# Fitting a minibinder to a small heat shock protein domain

The surface this binder covers consists mostly of β-strands, bordered by loops and short helices, and it offers exposed backbone, valine side chains and a cluster of charges. It belongs to an SHSP domain-containing protein from the flowering plant group Pentapetalae.

Target sequence: MKASKPQLRYPVSLLDSPVVDVGPPADWVKINVQRTKDCFEVYALVPGLLREEVRVQSDPVGRLVISGQPEQLDNPWGVSPFKKVVSLPSRIDPHQTSAVVTLHGQLFVRVPFEQAAIS

Starting binder, 92 residues: MKLSVNLFRKPYKFDGKDYPVLYARIKIDKGEILFSLTYDGDYPDVPVKDPKVSDKDFIKIVKYLRKHRKELFEKYKNLKENEEFDIEIDID

Co-folded model of the target and the binder:
Amino acid sequence: MKASKPQLRYPVSLLDSPVVDVGPPADWVKINVQRTKDCFEVYALVPGLLREEVRVQSDPVGRLVISGQPEQLDNPWGVSPFKKVVSLPSRIDPHQTSAVVTLHGQLFVRVPFEQAAIS
Amino acid sequence: MKLSVNLFRKPYKFDGKDYPVLYARIKIDKGEILFSLTYDGDYPDVPVKDPKVSDKDFIKIVKYLRKHRKELFEKYKNLKENEEFDIEIDID
Repeated sequence: MKASKPQLRYPVSLLDSPVVDVGPPADWVKINVQRTKDCFEVYALVPGLLREEVRVQSDPVGRLVISGQPEQLDNPWGVSPFKKVVSLPSRIDPHQTSAVVTLHGQLFVRVPFEQAAIS
Repeated sequence: MKLSVNLFRKPYKFDGKDYPVLYARIKIDKGEILFSLTYDGDYPDVPVKDPKVSDKDFIKIVKYLRKHRKELFEKYKNLKENEEFDIEIDID
């Protein structure tokens, strides 16, 4: 039995979520947002940063804050401190939100939707 | 499950202000999780994991740490930037 399927775990929609720099612009940090059935997925390039130099924060109204602080401010890569705010279009669950930083400077944030309100 | 936890401070400076963060680096078989103990009110930090740490382990560990975050922060908040401290936590 083969299970090879198209590699698009493809979200039904790509999102044009607003991304705003707080402070100096950080054009090298490219951010893409996708929506899947049960979460938002945020893909960010954070080159030259170690895991502990990247900080991700979220709140339930749908704001995701990605910031970075390189230890060496005069590094030859030209990476400087930055803060970006991503505005997601609906409420989320900050306590279920998780992030992964790879050695290649890829940040992936899985942002589950707000748990269905106990209605 | 027993967790090996390395506590350390990372200075975070932004917009002219210091935001020193007290981190817990959790080491398990598949890799590490980085969890902020400093935090906090309006914008909770999102914990970060190595790719090979399973979501199941990650969720379990983070849930425990969030439940006990204030206690752990109060106990270790005076750790200095050039210090680190290892503890063991049983989350079962």

A binder loop spanning positions 43 to 51 forms backbone hydrogen bonds with target Val56, Ser58 and Ala99. The binder's strands face target Arg51, Glu52 and Gln69, while its first helix reaches target His95 and Ser98.

Each trial alters the current lead, meaning the best design so far. All structures and binding outcomes here are computed predictions, not measurements.

## Trial 1: F14S

Phe14, in the binder's first strand, rests against target Val22, Pro81, Phe82 and Lys83. In the F14S variant, the predicted hold on the target is stronger, and this becomes the current lead. Serine hydrogen-bonds to target Lys83, and binder Lys10 gains contact with target Glu53. Removing the ring may let the strand settle more comfortably.

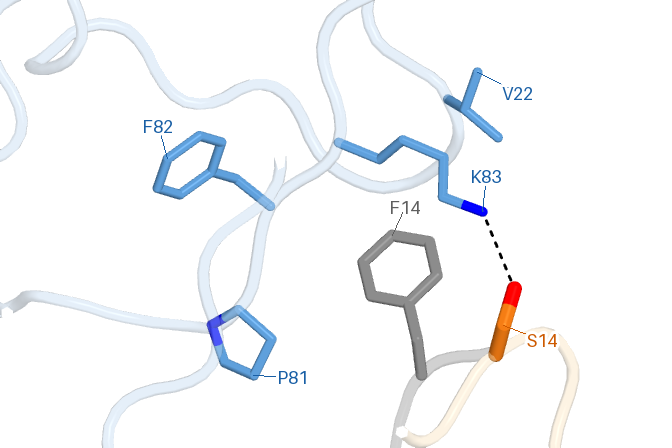
F14S with target Val22, Pro81, Phe82 and Lys83, showing the old side chain in gray, the new in orange and target residues in blue. Here and below, any dashes link polar atoms that lie close in one sampled model; the text follows the consensus of the predictions, so the two can differ.

## Trial 2: Y12W

Tyr12, on the same binder strand, touches target Arg55 and Gln69. As far as predicted binding goes, Y12W is beneficial, and it is kept. Tryptophan retains those partners and adds target Glu53, Val54, Ser67 and Gly68, while the backbone of binder Pro11 hydrogen-bonds to target Gln69. The larger ring probably helps by spanning neighboring target strands.

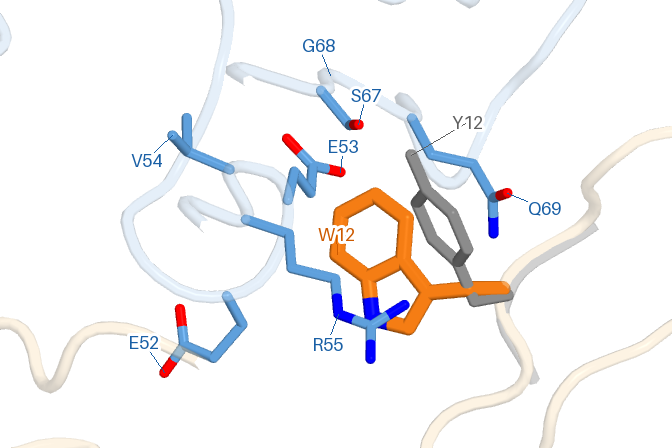
Y12W with target Glu52 to Arg55 and Ser67 to Gln69.

## Trial 3: P51L

Here the substitution replaces binder Pro51, a loop residue lying against target Val100 and Thr102. Predicted binding is greatly diminished, so the current lead stands. Leucine reaches Val100 but not Thr102. Proline's compact ring restricts the backbone and may hold the loop in a shape that fits this strand.

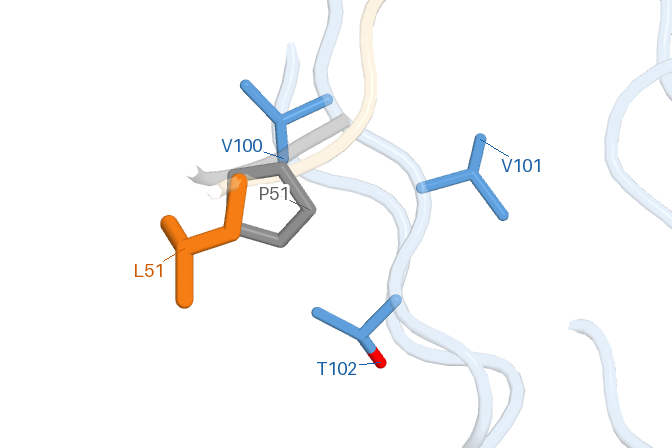
P51L with target Val100, Val101 and Thr102.

## Trial 4: L34P

Leu34, in the binder's third strand, leans on target Arg51 and Glu52. The binder carrying L34P is predicted to fall far short of the current lead and is discarded. No reliable bound arrangement emerges. Proline lacks the amide hydrogen used in strand pairing, so it may disturb the sheet as well as remove leucine's packing.

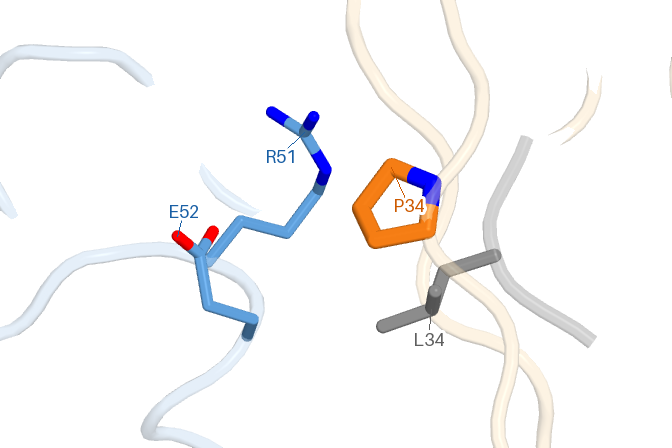
L34P with target Arg51 and Glu52.

## Trial 5: W12H and D40Y

Binder Trp12 covers the target strands around Val54 and Gly68, while binder loop residue Asp40 forms a salt bridge with target Arg55 and a hydrogen bond with Gln57. The computed verdict on W12H with D40Y is an impaired binder, and neither is kept. His12 touches only target Arg55 and Gln69, and Tyr40 merely grazes that arginine. Either loss could be responsible.

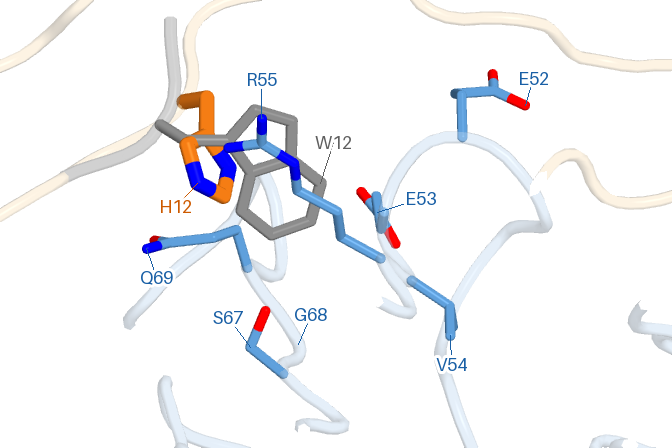
W12H with target Glu52 to Arg55 and Ser67 to Gln69.

## Trial 6: W12H

Binder Trp12, with the same broad footprint, is now replaced alone. The W12H variant's predicted grip is looser than the current lead's, so tryptophan stays. Histidine touches just target Arg55, and hydrogen bonds from binder Pro11 and Ser14 disappear. This substitution is thus unfavorable even without D40Y, probably because its smaller ring covers less surface.

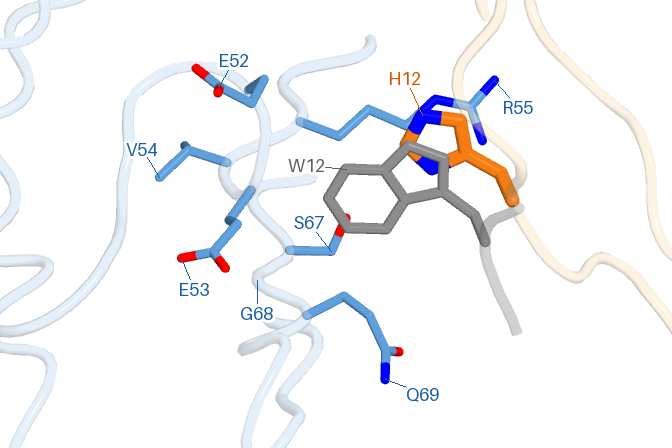
W12H alone, with target Glu52 to Arg55 and Ser67 to Gln69.

## Trial 7: F8K

Phe8, in the binder's first strand, sits against target Glu52. In the F8K variant, the predicted hold is much weaker, and phenylalanine is retained. The binder cannot be placed with confidence. Although lysine could in principle pair with glutamate, the ring may supply packing that a flexible, charged chain cannot.

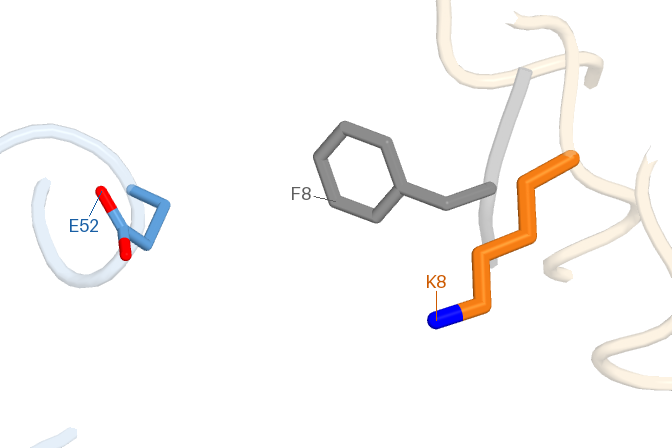
F8K with target Glu52.

## Trial 8: K10N

Nearby, binder Lys10 also touches target Glu52. For predicted binding, K10N is severely detrimental and is rejected. There is no dependable model of the complex to inspect. Lysine's reach and positive charge plausibly suit this acidic spot, and asparagine has neither.

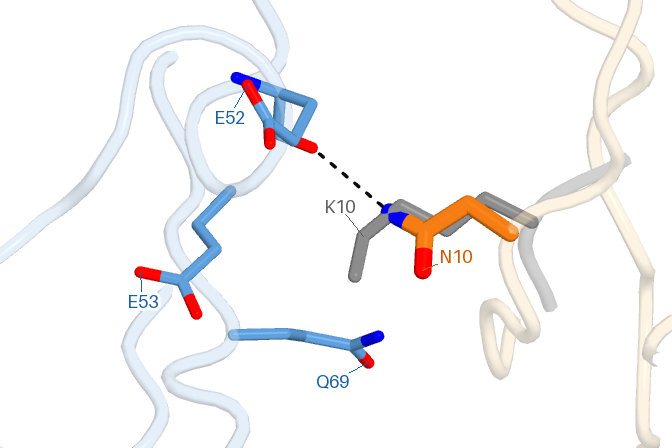
K10N with target Glu52, Glu53 and Gln69.

## Trial 9: D45E and V46T

In the binder loop, Asp45 forms a salt bridge with target Arg55, and Val46 contacts target Val56, Gln57, Thr97 and Ser98. Predicted binding is enhanced by D45E and V46T together, and both join the current lead.

Glu45 preserves the salt bridge and also lies against target Gln57. Thr46 keeps a backbone hydrogen bond to target Val56 while trading contact with Gln57 for Ala99. Elsewhere, binder Ser14 loses its bond to target Lys83. The loop may fit more closely, but neither substitution can be credited separately.

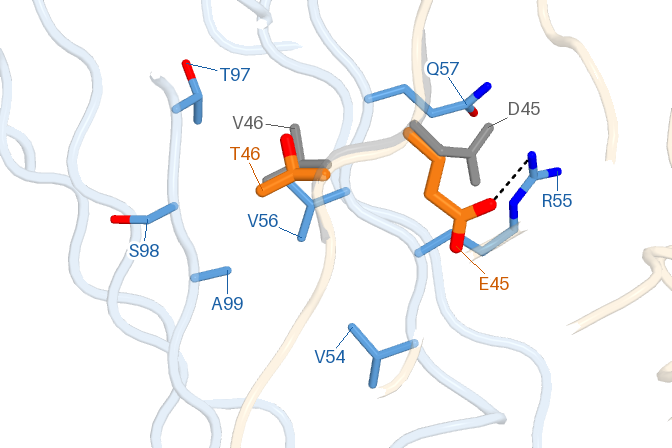
D45E and V46T with target Val54 to Gln57 and Thr97 to Ala99.

## Trial 10: E45K

Binder Glu45 pairs with target Arg55 and touches Gln57. Carrying E45K, the binder is predicted to underperform the current lead by a wide margin, so glutamate remains. Lysine touches the same residues but puts a positive charge beside the arginine. Exchanging attraction for repulsion is the likely cause.

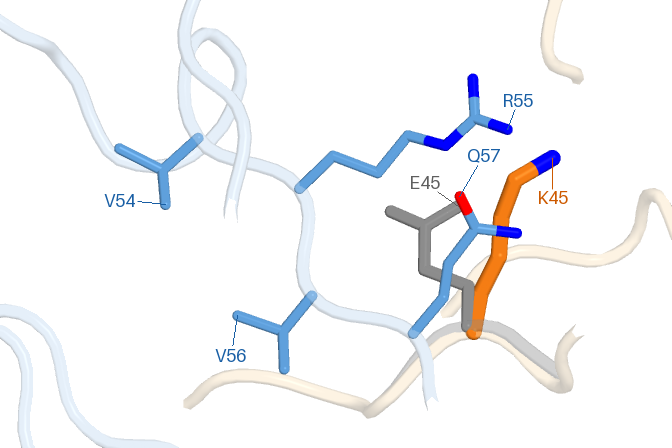
E45K with target Val54 to Gln57.

## Trial 11: Y43L

Binder loop residue Tyr43 contacts target Asp59 and Val65, and hydrogen-bonds to target Arg63 and, through backbone, Gln57. The computed verdict on Y43L is an improved binder, which becomes the current lead. Leucine gives up those bonds and lies along target Gln57, Ser58 and Asp59. It may fit this strand more snugly, though the contacts alone do not explain the gain.

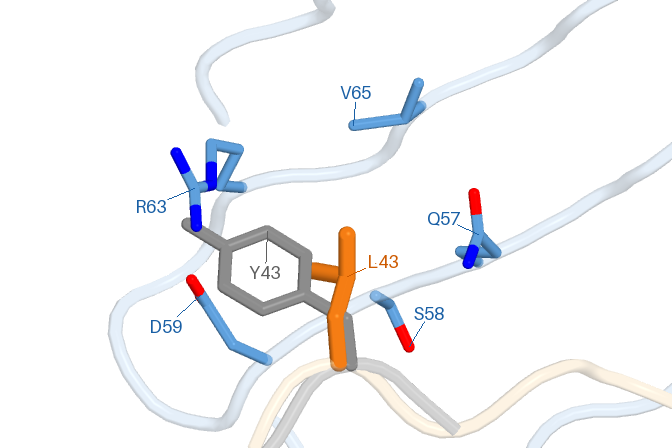
Y43L with target Gln57, Ser58, Asp59, Arg63 and Val65.

## Trial 12: K10Y and K13T

In the binder's first strand, Lys10 meets target Glu52, and Lys13 makes a backbone hydrogen bond to target Gln69. With K10Y and K13T, the modelled grip is far looser, and both are dropped. The binder shifts, bringing Tyr10 against target Pro60 and pairing Thr13's backbone with that of target Ser58. One or both lysines may help position the strand.

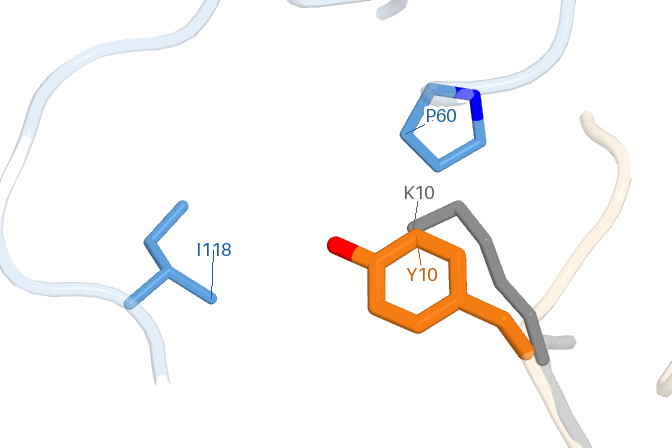
K10Y with target Pro60 and Ile118, the earlier binder superimposed on the variant's pose.

## Trial 13: P51Y

Binder Pro51 rests on target Val100 and Thr102. In the P51Y variant, the predicted hold is weaker, so proline stays. Tyrosine only brushes Val100. Like leucine, it misses Thr102, suggesting that proline's shape matters more here than side-chain bulk.

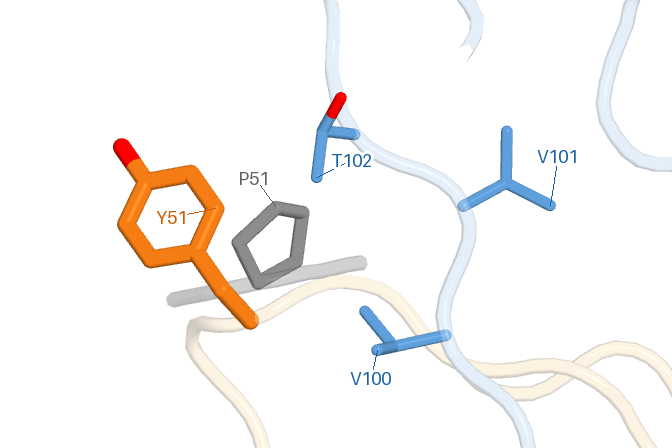
P51Y with target Val100, Val101 and Thr102.

## Trial 14: K10H and L43V

Binder Lys10 touches target Glu52, and binder Leu43 lines target Gln57 to Asp59. As far as predicted binding goes, K10H with L43V is strongly detrimental, and the current lead stands. Histidine adds contacts with target Glu53 and Glu71 and a hydrogen bond to the Gln69 backbone, while valine loses target Asp59. Histidine is mostly uncharged at neutral pH, so lost charge, valine's shorter reach, or both may outweigh the additions.

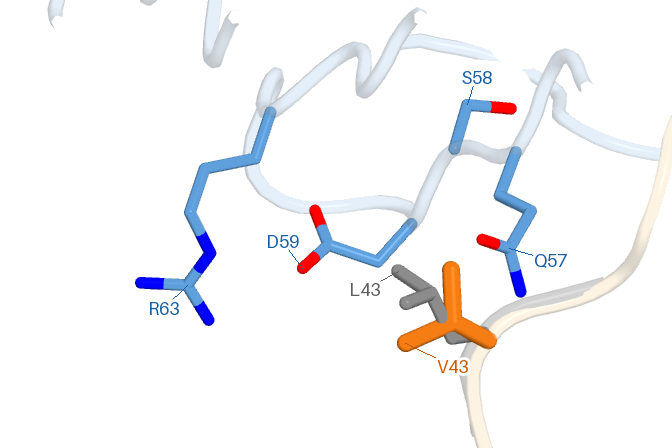
L43V with target Gln57, Ser58, Asp59 and Arg63.

## Trial 15: Y23M

Tyr23, in the binder's second strand, makes only glancing contact with target Arg55. Predicted binding is sharply diminished by Y23M, which is not kept. Methionine finds no consistent target partner, and the binder shifts, with its Trp12 losing target Val54 and its Val48 losing target Ala99. The tyrosine may support the binding surface indirectly.

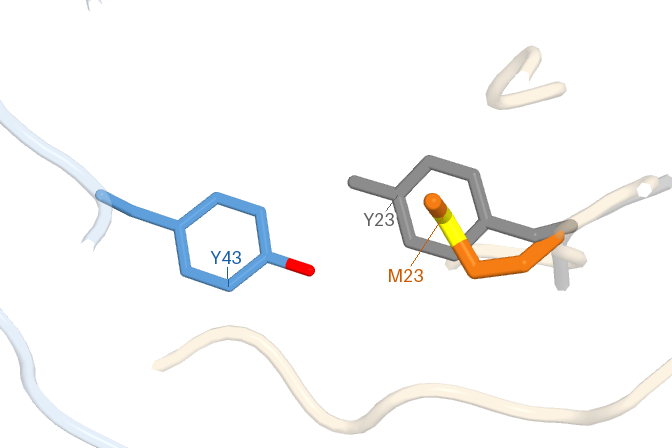
Y23M with the target's Tyr43, the earlier binder superimposed on the variant's pose.

## Trial 16: R66Q

Arg66, in the binder's first helix, lies against target His95 and hydrogen-bonds to its backbone. The binder carrying R66Q trails the current lead in predicted binding and is set aside. Glutamine makes no lasting target contact, probably because it is too short to cross the gap.

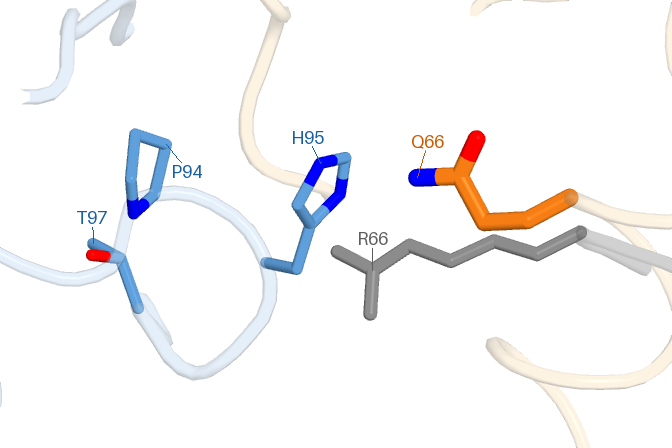
R66Q with target Pro94, His95 and Thr97.

## Trial 17: E32R

Glu32, in the binder's third strand, forms a salt bridge with target Arg51. The computed verdict on E32R is an impaired binder, so glutamate is retained. The new arginine sits close to target Arg51, and their repulsion probably outweighs a salt bridge gained between binder Asp40 and target Arg55.

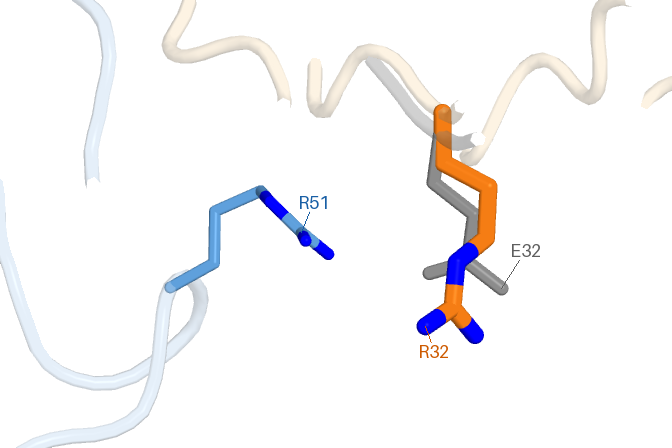
E32R with target Arg51.

## Trial 18: K10Y

Binder Lys10, beside target Glu52, now becomes tyrosine with no accompanying substitution. The variant's predicted grip is far looser, leaving the current lead unchanged. Its placement on the target is uncertain. Both small asparagine and large tyrosine fare poorly here, which suggests that lysine's charge or flexibility is what counts.

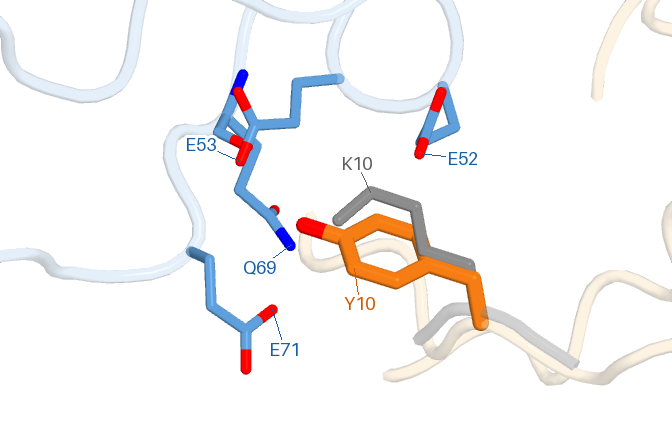
K10Y with target Glu52, Glu53, Gln69 and Glu71, the variant superimposed on the earlier design's pose.

## The design and its lessons

The best design overall comes from trial 11 and carries Y12W, F14S, Y43L, D45E and V46T. It is predicted to bind far better than the starting binder, with a confidently modelled interface.

Final sequence: MKLSVNLFRKPWKSDGKDYPVLYARIKIDKGEILFSLTYDGDLPETPVKDPKVSDKDFIKIVKYLRKHRKELFEKYKNLKENEEFDIEIDID

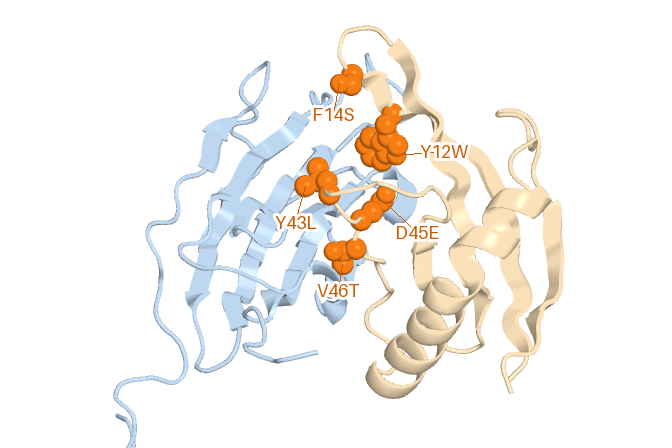
The final complex, with the target pale blue, the binder pale orange and side chains that differ from the start as orange spheres.

On the binder's first strand, the predictions favor a broad tryptophan ring at position 12, aromatic Phe8 and positive Lys10 beside target Glu52, and small serine over phenylalanine at position 14. On the other strands they favor keeping hydrophobic Leu34 and aromatic Tyr23, despite the latter's scant direct contact.

In the binder loop, whose backbone pairs with the target's strands, they favor leucine at position 43, Glu45 together with Thr46, and rigid Pro51. Acidic side chains at binder positions 32 and 45 complement target Arg51 and Arg55, while the binder's long Arg66 reaches target His95.

The predictions argue against positive charge at binder positions 32 and 45, neutral replacements for Lys10, a smaller ring at 12, proline at 34, bulky residues at 51 and a shorter side chain at 66.